# Side-chain swaps in a nanobody against a MerR-type protein

The target is an HTH merR-type domain-containing protein from Candidatus Roizmanbacteria.

Target sequence: MSDKPKNQPSVSLDNLPDLMTIKEVSHLLRVSPLTIKRWGKKGKLPAIRINSRGDRRYKKEVILRLLGEEKKEE

Starting nanobody: EVQLQASGGGLVQPGGSLRLSCAASGILLSRAMTSWYRQAPGKQREVVATIFAGGGTDYQDSVEGRFTISRDMAKNTVYLQMNSLKPEDTAVYFCNAIVHRGLIEDYWGQGTQVTVSS

Folding the sequences together gives this model.
Amino acid sequence: MSDKPKNQPSVSLDNLPDLMTIKEVSHLLRVSPLTIKRWGKKGKLPAIRINSRGDRRYKKEVILRLLGEEKKEE
Amino acid sequence: EVQLQASGGGLVQPGGSLRLSCAASGILLSRAMTSWYRQAPGKQREVVATIFAGGGTDYQDSVEGRFTISRDMAKNTVYLQMNSLKPEDTAVYFCNAIVHRGLIEDYWGQGTQVTVSS
């Protein structure tokens, strides 16, 4: 039987890069790069392609939308 | 204090069904990205289903069409309905929530054992 996974330390938004690699997103969201690619294919997490090889980058703003960022009003 | 409590595991025959529950206190699951993970002995933990804060869902290919993730906002609970269970679904299942409230924080519930055997 596996023990309950340990919580990750809290992460400040100021400490996140504006453009994140797939490894960075994978660490933040606790999911594999394969899952992140699947979310991109389904339109949930669009990536920016940054070279002729199609390497992926992810805008921090897009990542925060998956988490239901609450917009402050007033 | 944030707590997640997973329940609903058990022993079931192949083809059977179970519903897992993940009840939360201290956070609103309507404002969280909630996932079910599973881990079989000797294997890496893997995500099987996710419900995003906006209500969209995603499933691992091996469970799509058989598992359904849902939530009940009044009870602050996320469910995993598991149908057509197979021996390879045998694992400890965990719920995880990632919340964004100025900081990004994640929380895990204790595991609940699911065993599918003839």

Numbering is sequential along each chain, not by an antibody scheme. At the site, the binder's CDR2 meets target Trp39 and its basic neighbours Arg38, Lys42 and Lys44. CDR3 covers a hydrophobic patch, including target Leu13, Leu28 and Leu67, and runs beside the target's loop at Ser10 to Ser12.

Every structure and effect here comes from comparing computed models, not from measurement. Each round starts from the parent, the best design so far.

## Round 1: D58L and E105L

With these swaps, the binder is expected to bind less tightly. In the parent, Asp58 forms salt bridges with target Arg38 and Lys42 and hydrogen-bonds to Trp39, while Glu105 rests against target Ser10. The variant has no reliable pose, so lost charge pairing is only a plausible cause.

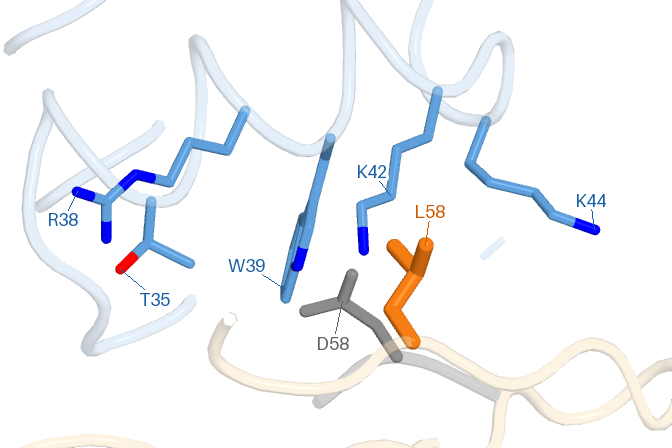
D58L beside target Arg38, Trp39 and Lys42, with the old side chain gray, the new one orange and target residues blue. The close-ups each come from a single predicted structure, whose polar contacts are dashed; only those that persist from model to model count as bonds in the text.

## Round 2: F52W and G56E

When it comes to this pair, predicted binding gets worse. Trp52 touches the same target residues as Phe52 (Trp39, Lys44 and Leu66), and Glu56 meets Lys44 without forming a salt bridge. Binder Trp108 loses a backbone hydrogen bond to target Lys4, but the local contacts offer no clear explanation.

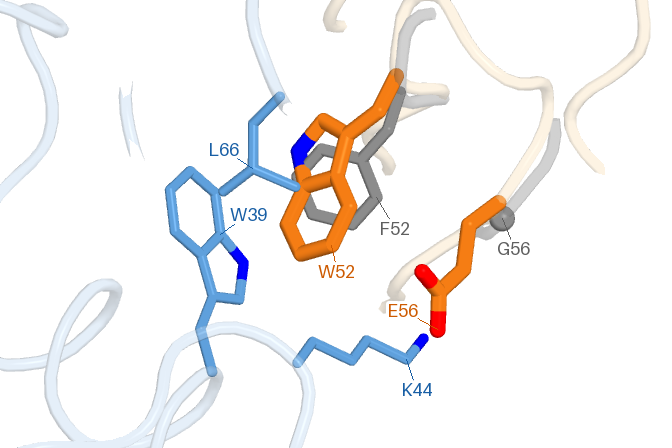
F52W and G56E with target Trp39, Lys44 and Leu66.

## Round 3: D58E and E105Y

The summary for these swaps is a predicted setback. Glu58 keeps the negative charge on a longer arm, and Tyr105 replaces an acid beside target Ser10 with a ring. The complex cannot be modelled confidently, leaving the cause open.

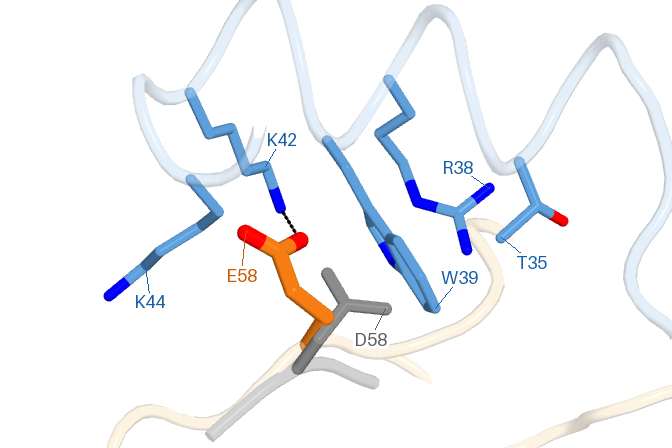
D58E with target Arg38, Trp39 and Lys42.

## Round 4: H100L and Y107N

Were the binder to take on these swaps, predicted binding would be about the same, so the parent stays. Leu100 keeps histidine's contacts with target Leu13, Leu64 and Glu69, though not Leu67. Binder position 107 only grazes target Asn7 either way, which may explain its tolerance.

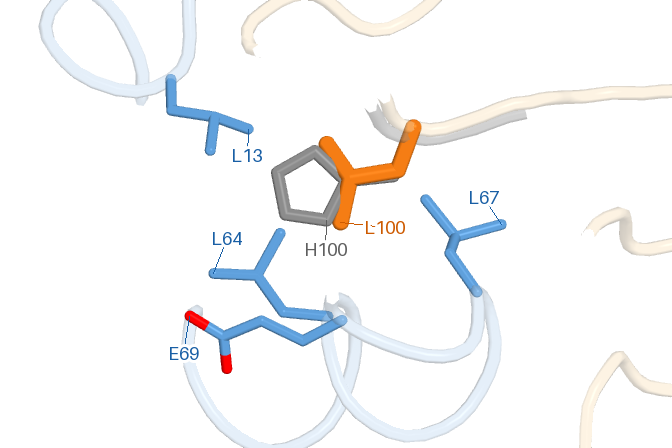
H100L with target Leu13, Leu64, Leu67 and Glu69.

## Round 5: G56S and D106T

This pair is predicted to make a tighter binder, and both swaps are carried forward. Ser56 settles against target Lys44, which glycine hardly reaches, and binder Leu103 gains target Val11. Thr106 stays against target Gln8 but gives up aspartate's hydrogen bond there and its salt bridge to Arg30. That bridge appears dispensable, though neither swap can take sole credit.

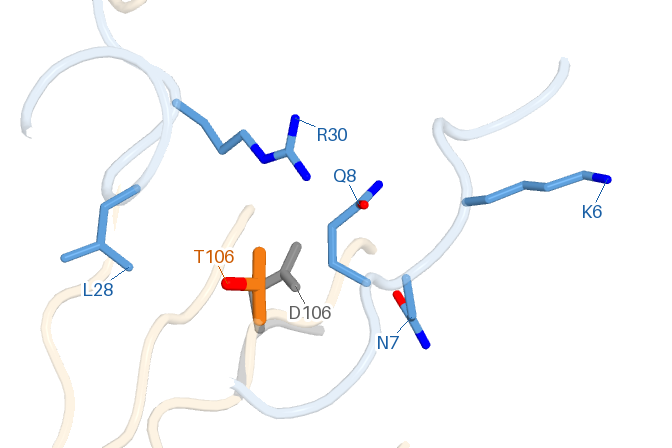
D106T with target Asn7, Gln8 and Arg30.

## Round 6: D58E and I104F

With these changes, the binder is expected to hold less tightly. Glu58 keeps both salt bridges, and Phe104 adds target Leu16, Ile63 and Leu64 to isoleucine's contacts, while binder Ser56 slips from target Lys44. More contacts need not mean a better fit: either larger side chain may crowd its site.

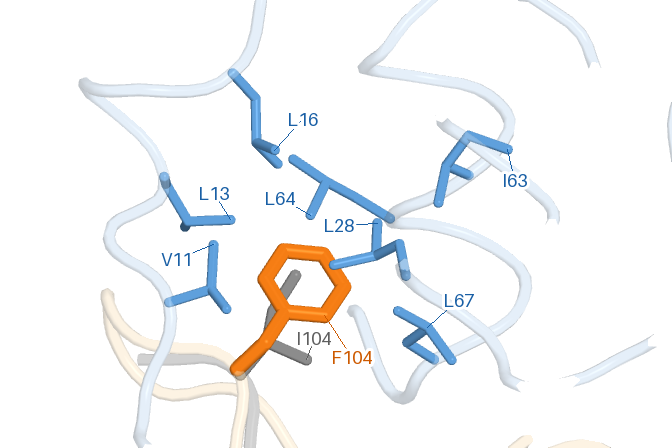
I104F with target Leu13, Leu16, Leu28, Ile63, Leu64 and Leu67.

## Round 7: T50R and S56L

As for this pair, predicted binding gets far worse. The parent's small Thr50 lies against target Trp39, and its Ser56 against Lys44. No dependable pose emerges, but a long, positive arginine may be hard to accommodate there.

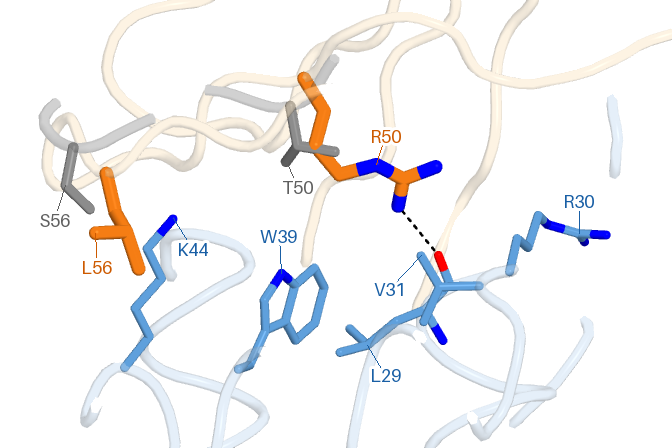
T50R and S56L with target Trp39 and Lys44.

## Round 8: T50R and S56D

In summary, these swaps are a large predicted setback. Asp56 forms a salt bridge with target Lys44, and Arg50 hydrogen-bonds to the target's Leu29 backbone. However, binder Met33, Tyr37 and Val47 lose packing against target Trp39, Arg30 and Thr35, respectively. Arg50, shared with the previous round, may be prying the surfaces apart.

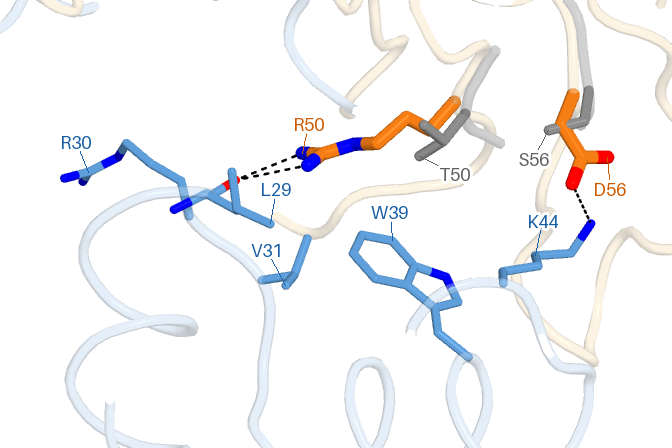
T50R and S56D with target Leu29, Trp39 and Lys44.

## Round 9: L103I and I104T

Were the binder to adopt this pair, the expected result would be weaker binding. Ile103 loses target Val11. Thr104 keeps the backbone hydrogen bond to Val11 but loses target Leu13 and Leu67, suggesting that threonine is too small and polar for this patch.

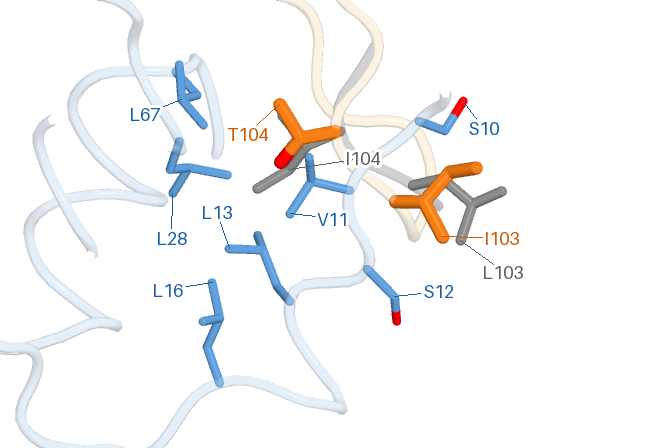
L103I and I104T with target Val11, Leu13, Leu28 and Leu67.

## Round 10: A32N and M33Y

These swaps make a tighter binder in the prediction, and both join the parent. Asn32 brushes target Leu67 and Glu70, where alanine has no lasting contact. Tyr33 keeps methionine's packing against target Trp39 and Leu67 but drops Leu29. Binder Leu28 and His100 gain backbone hydrogen bonds to target Glu70, so the benefit may come indirectly, through the target's C-terminal tail.

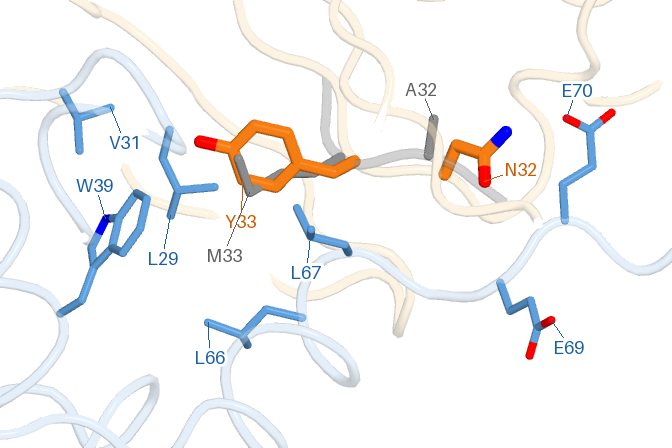
A32N and M33Y with target Trp39, Leu67 and Glu70.

## Round 11: S56W and Y59H

With this pair, binding is expected to weaken. Trp56 gains packing against target Trp39 and Lys44, but His59 lacks tyrosine's backbone hydrogen bond to target Arg38. Binder Thr57 and Glu64 also lose polar links to target Lys44 and Lys42. The added packing apparently cannot repay these losses.

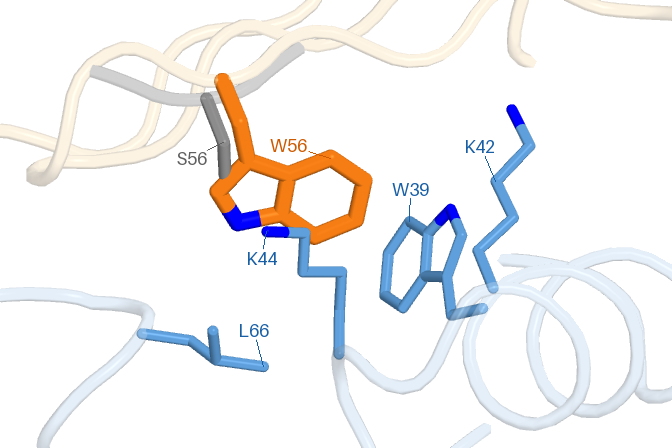
S56W with target Trp39, Lys42 and Lys44.

## Round 12: I27Y and L103Y

Turning to these two tyrosines, modelled binding gets worse. Tyr27 loses isoleucine's faint touch on target Glu70, while Tyr103 matches leucine's contacts. The cost may lie elsewhere, as binder Leu28, Ala53 and Thr57 lose backbone hydrogen bonds to the target.

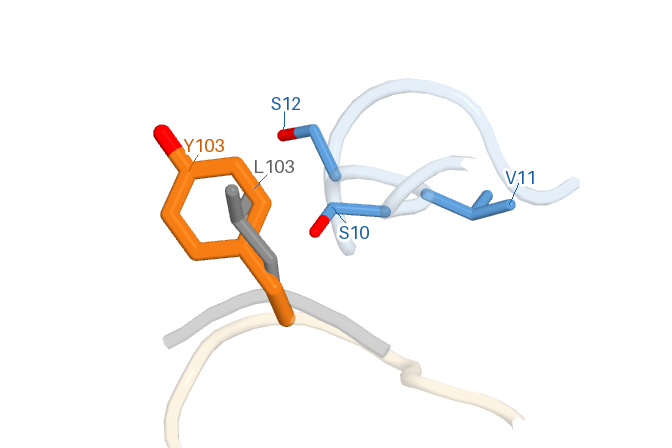
L103Y with target Ser10, Val11 and Ser12.

## Round 13: F52L and L103Y

The verdict on this pair is a predicted setback. Leu52 keeps target Trp39 but loses Lys44 and Leu66, and Tyr103 holds only target Ser10. Leucine probably cannot span the surface that phenylalanine covers, although either swap could be responsible.

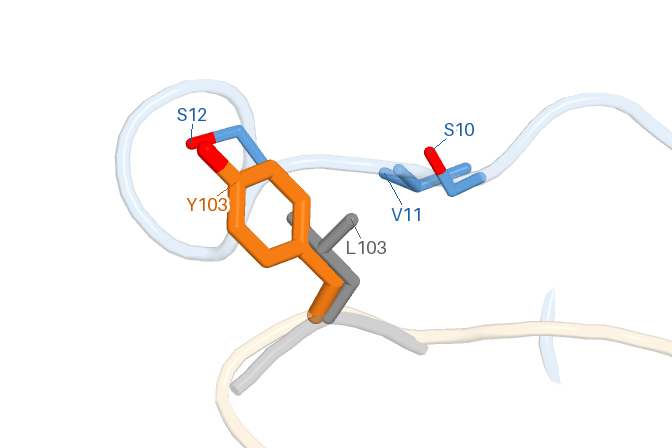
L103Y beside target Ser10, Val11 and Ser12.

## Round 14: L28Y and Y33W

Were the binder to take these on, the result would be a large predicted loss of binding. Binder Tyr28 loses the backbone hydrogen bond to target Glu70. Trp33 adds target Leu29 and Leu66, but binder His100 and Arg101 lose packing against target Gly68 and Glu70. The larger rings may unsettle the tail.

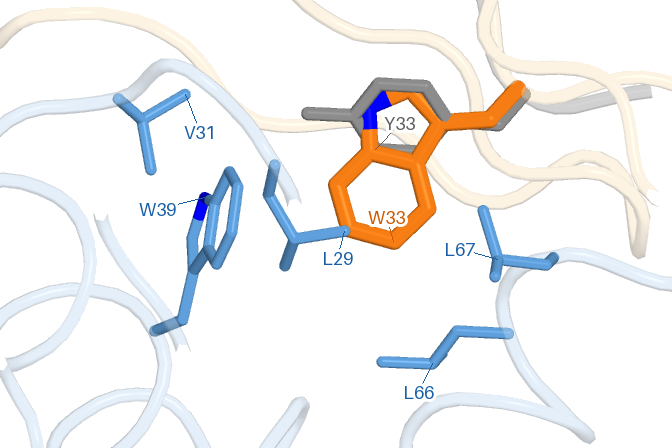
Y33W with target Leu29, Trp39, Leu66 and Leu67.

## Round 15: L103Y and T106D

This pair is predicted to make a looser binder than the parent. Asp106 restores the salt bridge to target Arg30 and the hydrogen bond to Gln8, and Tyr103 keeps leucine's partners. These contacts do not explain the loss, though Tyr103 has now appeared in three setbacks.

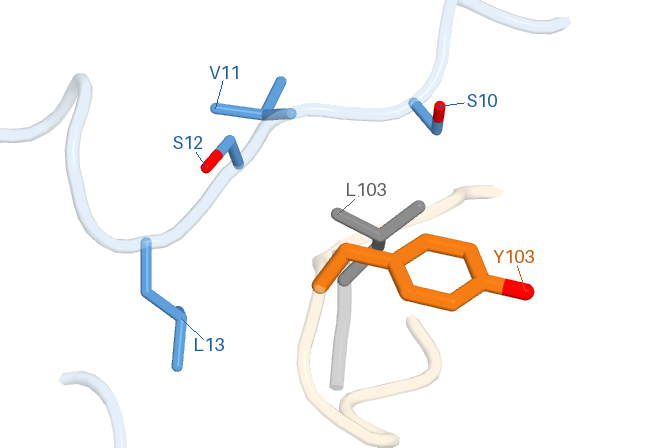
L103Y with target Ser10 to Leu13.

## Round 16: L103R and E105I

With these swaps, the binder is expected to bind more tightly, and both are kept. Arg103 preserves the packing along target Ser10 to Ser12 and adds hydrogen bonds to Ser10's backbone and side chain. Its long stem and polar tip seem suited to this loop. Ile105 gives up glutamate's hydrogen bond to Ser10. Meanwhile, binder Leu28 shifts its backbone bond from target Glu70 to Lys71, and binder Gly26 gains one to target Glu73.

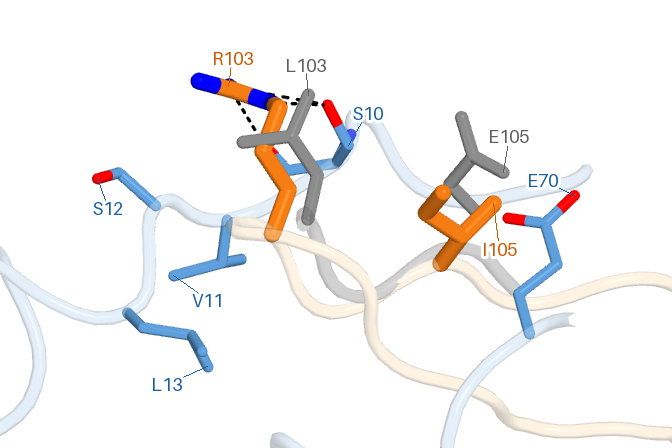
L103R and E105I with target Ser10, Val11, Ser12 and Glu70.

## The resulting design

The best design carries A32N, M33Y, G56S, L103R, E105I and D106T. It is predicted to bind far better than the start, with a confidently modelled interface.

Final sequence: EVQLQASGGGLVQPGGSLRLSCAASGILLSRNYTSWYRQAPGKQREVVATIFAGGSTDYQDSVEGRFTISRDMAKNTVYLQMNSLKPEDTAVYFCNAIVHRGRIITYWGQGTQVTVSS

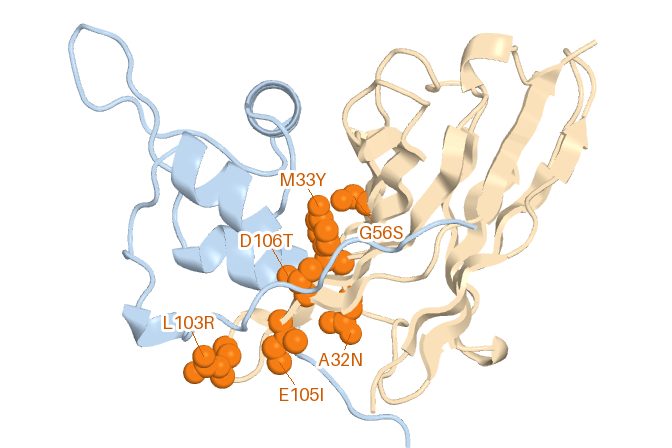
The whole complex, with the target pale blue, the binder pale orange and side chains that differ from the start as orange spheres.

## What this target wants

Around target Trp39, the predictions favor the binder's aromatic Tyr33 and Phe52, small Thr50 and Ser56, and Asp58 to pair with target Arg38 and Lys42. In CDR3, they favor a medium-sized hydrophobic Ile104 on the leucine patch and a hydrogen-bonding Arg103 along the target's loop, accompanied by Ile105 and Thr106. Binder Gly26, Leu28, Asn32 and His100 hold the target's tail through hydrogen bonds involving backbone atoms.

The predictions most disfavor designs with Arg50, or with Tyr28 and Trp33 together. Designs with Tyr103, or with replacements for Phe52, Asp58 or Ile104, also fare worse. Because the swaps come in pairs, these single-position preferences remain inferences. The broader lesson is to judge a new contact by what the rest of the interface gives up for it.